Our target is a phage tail assembly protein, and our binder is an antibody Fv. The site is a helical surface of mixed hydrophobic and charged residues, followed by an acidic loop at the end of the chain.

Here is the target: MANEVSGAAGATSTSRVFELERPFEYRGARYHSLTAREPKVRDLREFLKNVDRDSIAAMEKVLSNLTEVDEKIIAEMSIPDFAVMKKWFEGFLKPMISDSED

And here is the starting antibody: VH: EVQLVQSGAEVKKPGSSVKVSCKASGGIFSFLILSWVRQAPGQGLEWMGVIVKLKDTTNYAQKFQGRVTITADESTSTAYMELSSLRSEDTAVYYCARLRFFSRDGGIAYWGQGTLVTVSS VL: NFMLTQPHSVSESPGKTVTISCTRSSGSIGRRYVQWYQQRPGSAPTTVIYENNKRSSGVPDRFSGSIDSSSNSASLTISGLKTEDEADYYCQSHGRKPHELVFGGGTKLTVL

Predicted starting complex, target first:
Amino acid sequence: MANEVSGAAGATSTSRVFELERPFEYRGARYHSLTAREPKVRDLREFLKNVDRDSIAAMEKVLSNLTEVDEKIIAEMSIPDFAVMKKWFEGFLKPMISDSED
Amino acid sequence: EVQLVQSGAEVKKPGSSVKVSCKASGGIFSFLILSWVRQAPGQGLEWMGVIVKLKDTTNYAQKFQGRVTITADESTSTAYMELSSLRSEDTAVYYCARLRFFSRDGGIAYWGQGTLVTVSS
Amino acid sequence: NFMLTQPHSVSESPGKTVTISCTRSSGSIGRRYVQWYQQRPGSAPTTVIYENNKRSSGVPDRFSGSIDSSSNSASLTISGLKTEDEADYYCQSHGRKPHELVFGGGTKLTVL
């Protein structure tokens, strides 16, 4: 407990809390923040299944899975708040796009 | 739905430049990987270069290095290919082509309709 | 760099099977994915096969792609040929630069 707080908790954290600039309500629940886990290879694979057909829908789905909230809830986010989460996810994609020679 | 719509045909004089546009609708613009490919009359397909928006990088075929510039304007969702110092052998149909995003080797997913550029005196 | 060599033309009768080859001049064909594009006269190309053997959406299953390491080639096979299959076909692989595309010379398919 106390010895876990010193740095191990911060060093092992793989989740990020996104405080919403524009909180919203959906079906009686109010959303002030969303907590997303870091993407794994499986999350990238799921994203890629649909990104070429509909990248907005693919982004909504991957954010839904990472936050554990329904895609319909993700679709109610303000554009600025969605863009913050999108940019965060893009950071994990950049290293995966190879520009190395053979 | 992804669509690539190119600007209309052009007739140019040798020594001038041409700038072909390609409006890329559908999807998140930062995931655009867009190549330009040309086809001279009766000839095959020839790769000219690519822009990768997520990394903001361009790569050009050596044959066109120094003469081609590929750009993209996010505010209008439009990519451009400019080819300078035109010669008669630059007469071709120019295609914009959207590559599959993550698959390094996935090739072209969507093709524009093509733009004929004719270079004549 | 390398070249992709295709026959200039092939022909076959409706209902039959045709195979269009794509031979890589140096380096292994199997190291990088191969795509196949169909171009009907007066039209832009469309993608029919990607990643060696996957069909694009809407492409009939009588189109198939394969890799043969022993001949260092890719093949596009079209069974049950129809007159609408008459087109130019291009194979494509990848060069050394990021996202560089290398096209074969193209094959004119005639359906007699």

Every structure and binding effect we discuss comes from prediction; none has been measured. Residues are numbered sequentially along each chain, without a standard antibody scheme.

On the target, the helices present F47, L48, V51, M59 and L93 alongside D52, E90 and K94, and the loop runs from I97 to D102. We compare each mutant with the reference, the best design so far, which at first is the starting antibody.

## Mutant 1: CDR-H1, H3 and L3

We begin with heavy-chain I28->F + heavy-chain F101->I + light-chain P98->D, which comes out behind in the prediction. In the reference, I28 rests against target S55, I56, M59 and K86, F101 covers a hydrophobic patch, and P98 lies against target D99. An aspartate there might repel D99, but the mutant has no reliable modelled pose, and we cannot separate the three mutations.

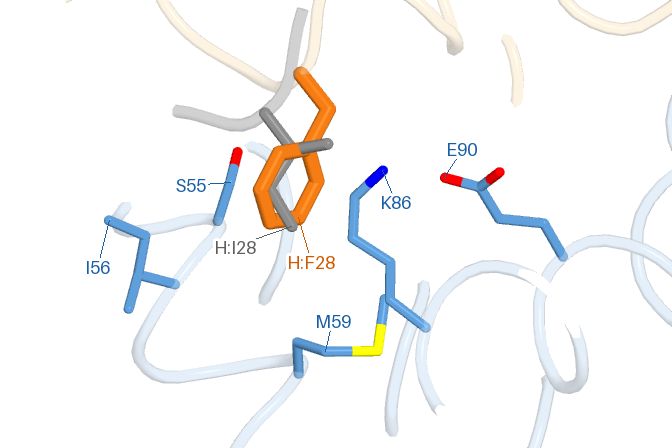
Heavy-chain I28->F near target S55, I56, M59, K86 and E90, with the old side chain gray, the new one orange and target residues blue. Dashes in these pictures mark polar contacts in a single prediction; some don't hold up in repeat predictions, and the text doesn't count them.

## Mutant 2: heavy-chain 101

Heavy-chain F101->M is predicted to be damaging. This CDR-H3 phenylalanine touches target L48, V51, L93 and I97, while its backbone hydrogen-bonds to D52. With methionine, the antibody cannot be placed confidently. Both side chains are hydrophobic, so we might infer that a flexible chain fills this patch less well than a flat ring.

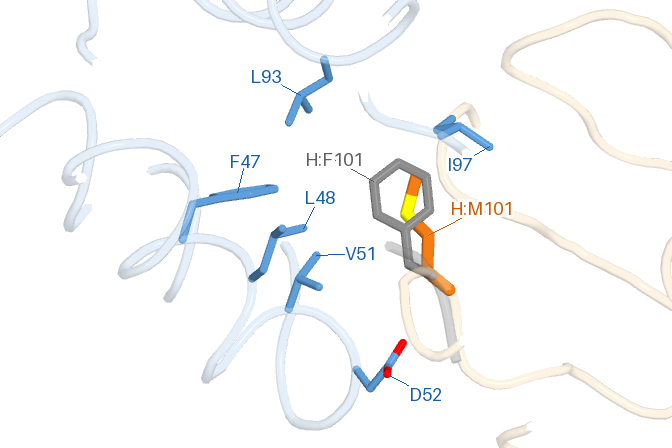
Heavy-chain F101->M among target F47, L48, V51, D52, L93 and I97.

## Mutant 3: heavy-chain 101 again

On its own, heavy-chain F101->I comes out far behind in the prediction. We have no trustworthy pose, but isoleucine is short and branches near the backbone, so it probably cannot span the patch from target L48 to I97. The contacts do not explain why the penalty is milder in mutant 1, which includes this mutation.

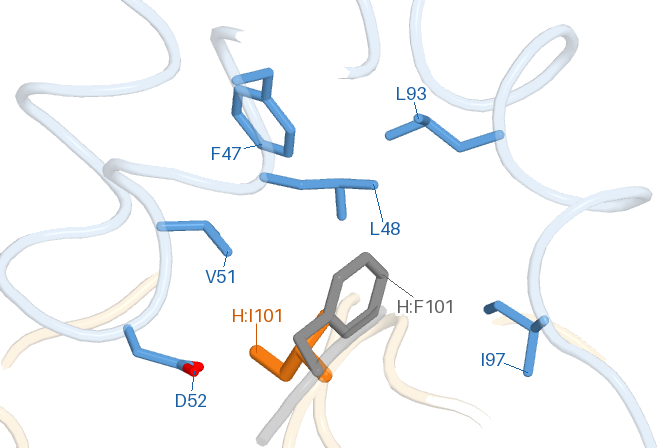
Heavy-chain F101->I with target F47, L48, V51, D52, L93 and I97.

## Mutant 4: heavy-chain 54

Over in CDR-H2, heavy-chain L54->Y is predicted to be severely damaging. The leucine nestles against target E90, L93, K94 and I97, where a helix gives way to the loop. Tyrosine brings a larger, rigid ring and a polar hydroxyl. Crowding is a plausible cause, although the mutant's placement is too uncertain to show it.

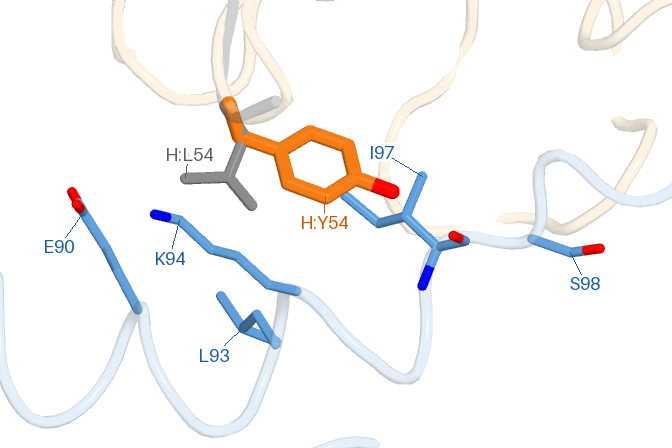
Heavy-chain L54->Y, laid onto the reference pose, beside target E90, L93, K94, I97 and S98.

## Mutant 5: light-chain 31

Light-chain R31->Y is predicted to be tolerated, with no real change. The CDR-L1 arginine only grazes target D102, whereas tyrosine settles against it. Elsewhere, heavy-chain K55 gains contact with target K94, and light-chain R96 forms a backbone hydrogen bond with D102. These additions bring no clear computed benefit, and the starting design remains the reference.

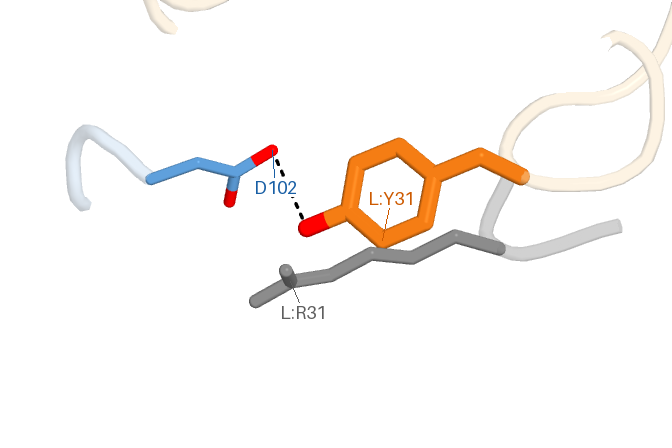
Light-chain R31->Y next to target D102.

## Mutant 6: heavy-chain 31

Now consider heavy-chain F31->L, which comes out ahead in the prediction. The CDR-H1 phenylalanine touches target F47, S55, M59, E90 and L93. Leucine keeps only F47 and E90, while heavy-chain K55 gains packing against target K94. The contacts alone do not explain the improvement; perhaps the smaller hydrophobic side chain fits against the helices with less strain. This mutant becomes the reference.

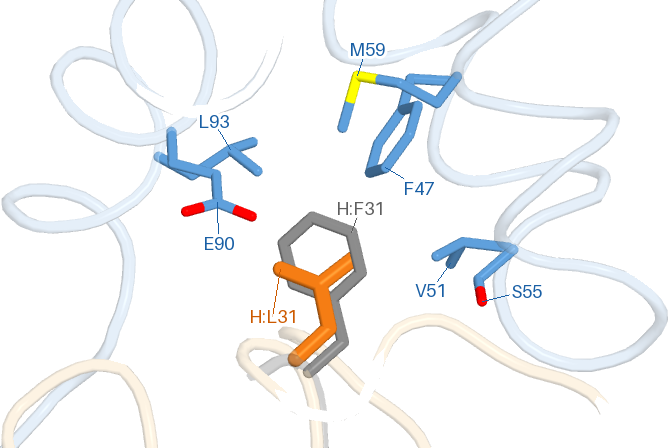
Heavy-chain F31->L among target F47, V51, S55, M59, E90 and L93.

## Mutant 7: heavy-chain 30

Next door, heavy-chain S30->N is predicted to be damaging. Serine hydrogen-bonds to target E90, and asparagine keeps that bond while also leaning against the glutamate. However, heavy-chain L31 loses its own contact with E90. The larger side chain may displace its neighbour, at a cost that new contacts elsewhere with target I97 and D102 do not repay. We keep serine.

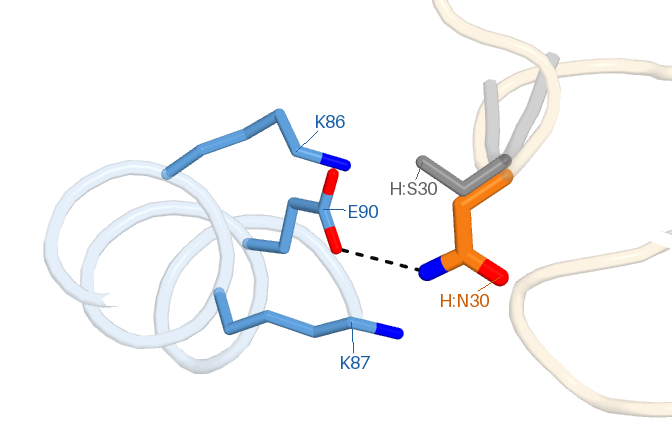
Heavy-chain S30->N beside target K86, K87 and E90.

## Mutant 8: back to heavy-chain 101

With heavy-chain F101->W, the design comes out behind in the prediction. Tryptophan preserves the contacts with target L48, V51, L93 and I97, and the backbone bond to D52. Around it, heavy-chain V52 reaches target I97, but heavy-chain F102 loses target M96. The bigger ring may disturb the loop's fit. Taken with methionine and isoleucine, this suggests that the patch prefers phenylalanine's particular size and shape.

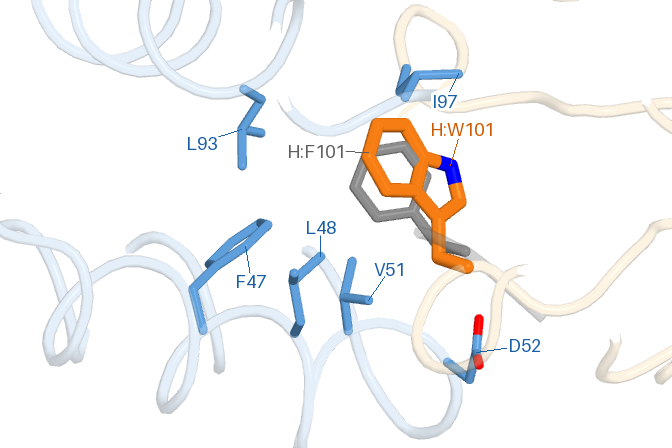
Heavy-chain F101->W amid target F47, L48, V51, D52, L93 and I97.

## Mutant 9: light-chain 99

Light-chain H99->N comes out about level in the prediction. The CDR-L3 histidine hydrogen-bonds to the backbone of target S98, which asparagine hardly reaches. Light-chain R96 also loses its salt bridge to target E101, while heavy-chain S30 gains a hydrogen bond to target K86. These changes may offset one another, and the reference stays as it is.

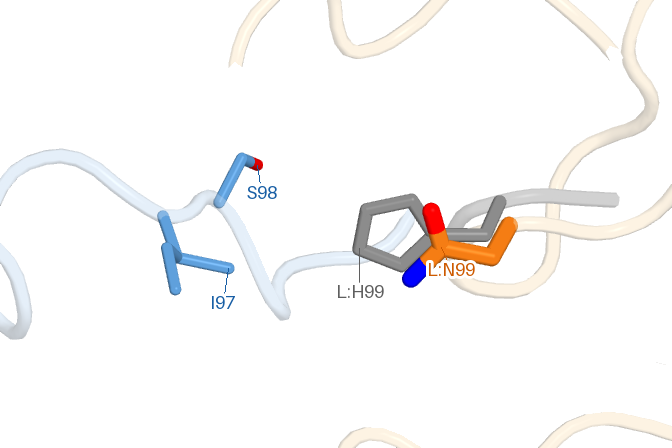
Light-chain H99->N near target I97 and S98.

## Mutant 10: CDR-H2, H3 and L3

Heavy-chain L54->W + heavy-chain R104->G + light-chain R96->N is predicted to be highly damaging. In the reference, R104 forms a salt bridge with target D102, and R96 with target E101. The mutant removes both positive charges and puts a bulky ring where leucine meets the helix. Any of these could hurt, and with no dependable pose we can say little more.

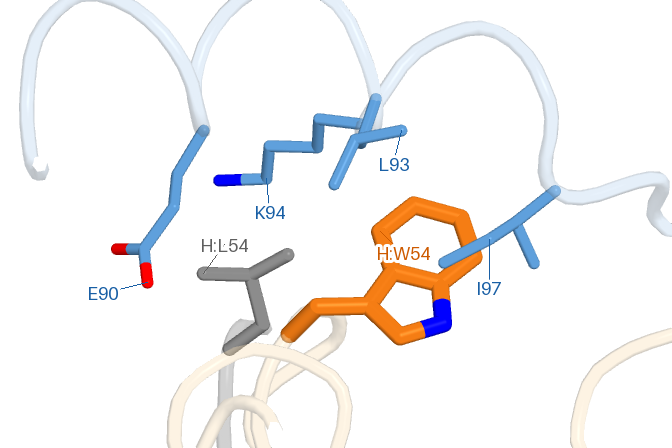
Heavy-chain L54->W with target E90, L93, K94 and I97.

## Mutant 11: CDR-H1 and H2

The heavy-chain combination L31->F + L54->I + K55->H comes out behind in the prediction. Phenylalanine regains its broad footprint, while isoleucine retains target K94 and I97 but loses E90 and L93. Histidine keeps lysine's hydrogen bonds to the target backbone, without the salt bridge to D99. Undoing mutant 6 probably contributes, though we cannot apportion the loss.

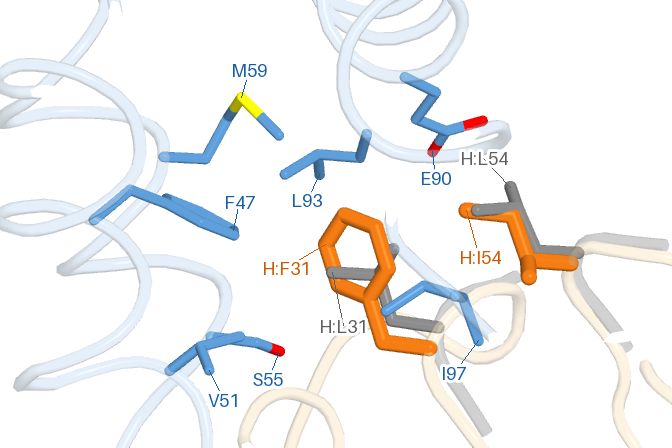
Heavy-chain L31->F + L54->I near target F47, V51, S55, M59, E90, L93 and I97.

## Mutant 12: light-chain 57

In CDR-L2, light-chain S57->Y is predicted to be tolerated, leaving things essentially unchanged. Serine makes no lasting contact with the target, whereas tyrosine lies against target R53 and hydrogen-bonds to it. Such a peripheral interaction may merely replace contacts with water. The mutation is not carried forward.

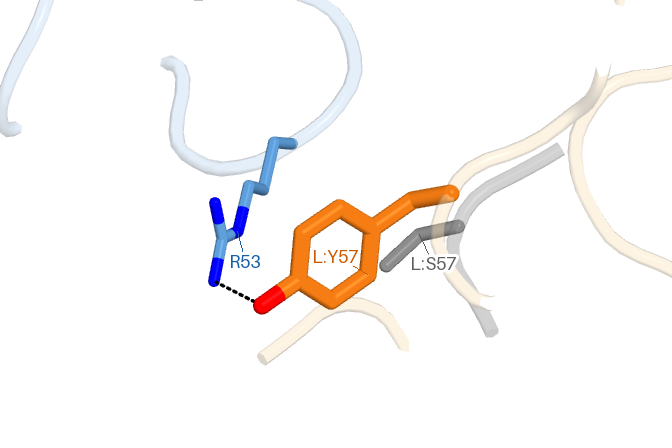
Light-chain S57->Y beside target R53.

## Mutant 13: CDR-H1, H3 and L3 again

Heavy-chain I28->M + heavy-chain F102->P + light-chain H99->F is predicted to be advantageous. Methionine leaves target S55 and I56 for F47, V51 and E90, keeping M59 and K86. Meanwhile, the heavy-chain N-terminus reaches target D52 and R53, heavy-chain L31 loses F47 and E90, and heavy-chain L54 loses E90.

Proline keeps target M96, gives up L48, and may stiffen CDR-H3. The light-chain phenylalanine trades a hydrogen bond to target S98 for hydrophobic contact with I97. We cannot credit any single mutation, and all three enter the reference.

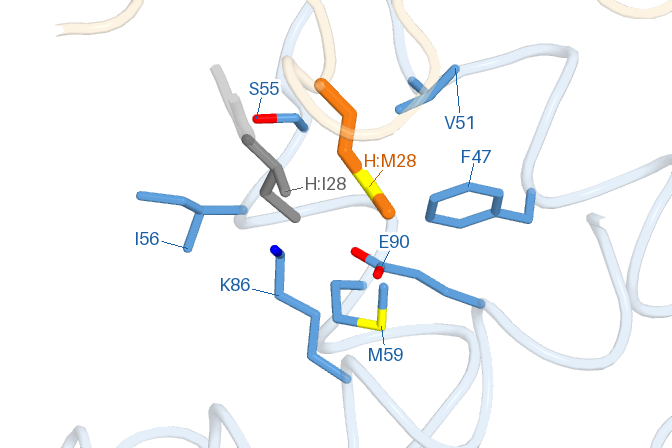
Heavy-chain I28->M among target F47, V51, S55, I56, M59, K86 and E90.

## Mutant 14: heavy-chain 28

The reversal, heavy-chain M28->I, comes out ahead in the prediction. Residue 28 recovers its backbone hydrogen bond to target S55 and its packing against S55 and I56. The N-terminal contacts disappear, but heavy-chain L31 regains target F47 and E90, and heavy-chain R100 meets target D52. Methionine may have been intruding on L31's space. This becomes the reference, and it suggests that the previous gain came from one or both of the other mutations.

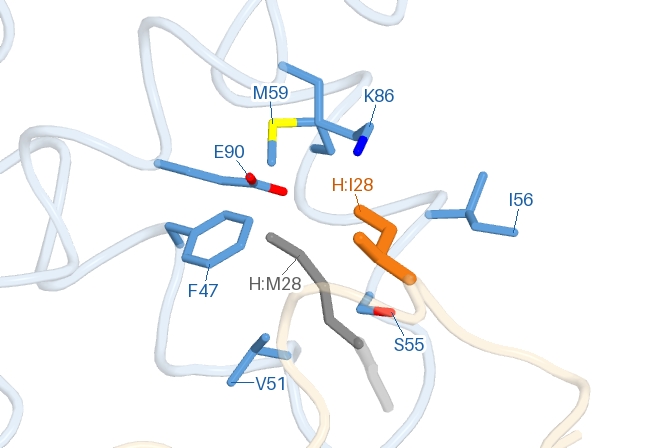
Heavy-chain M28->I with target F47, V51, S55, I56, M59, K86 and E90.

## Mutant 15: CDR-H1 and L3

Heavy-chain S30->E + light-chain P98->Q + light-chain F99->I comes out far behind in the prediction. In the reference, S30 hydrogen-bonds to target E90, P98 rests against target D99 and S100, and F99 meets target I97. Glutamate could repel E90, and the light-chain mutations could loosen the fit along the loop. Without a reliable pose, both remain conjectures.

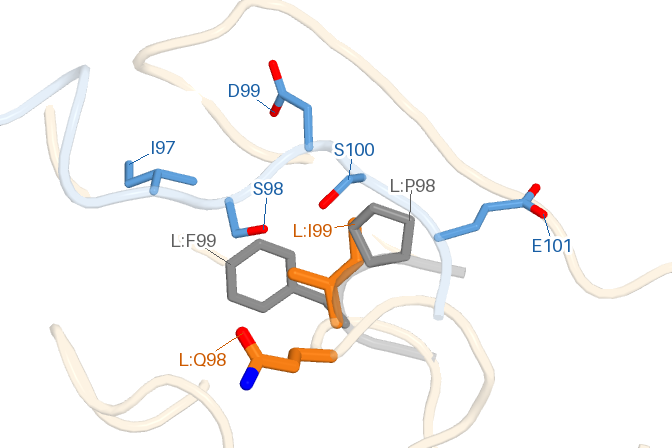
Light-chain P98->Q + F99->I, laid onto the reference pose, along target I97 through E101.

## What this target wants

The best design overall is mutant 14, which comes out far ahead of the start in the prediction. It carries heavy-chain F31->L + heavy-chain F102->P + light-chain H99->F.

Here is its sequence: VH: EVQLVQSGAEVKKPGSSVKVSCKASGGIFSLLILSWVRQAPGQGLEWMGVIVKLKDTTNYAQKFQGRVTITADESTSTAYMELSSLRSEDTAVYYCARLRFPSRDGGIAYWGQGTLVTVSS VL: NFMLTQPHSVSESPGKTVTISCTRSSGSIGRRYVQWYQQRPGSAPTTVIYENNKRSSGVPDRFSGSIDSSSNSASLTISGLKTEDEADYYCQSHGRKPFELVFGGGTKLTVL

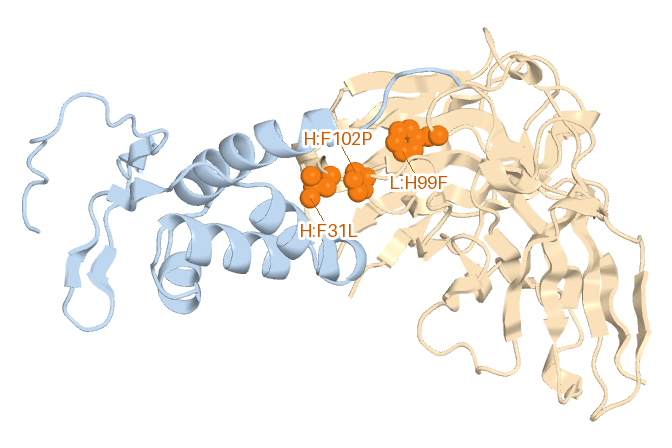
The whole final complex, with the target pale blue, the binder pale orange and side chains that differ from the start as orange spheres.

Against the helices, the predictions favor hydrophobic side chains of closely matched size. On the heavy chain, that means phenylalanine at 101 over target L48, V51, L93 and I97, leucines at 31 and 54, and isoleucine at 28, with a small serine at 30 bonding to target E90. Heavy-chain P102 and light-chain F99 are favored as a pair.

Along the acidic loop, the modelled interface uses positive charge: heavy-chain K55 meets target D99, light-chain R96 meets E101, and heavy-chain R104 and light-chain R32 meet D102, although none is tested alone.

The predictions argue against replacing heavy-chain F101 or enlarging heavy-chain 30, 31 or 54, and more tentatively against stripping those charges. They favor a comfortable fit over simply touching more of the target.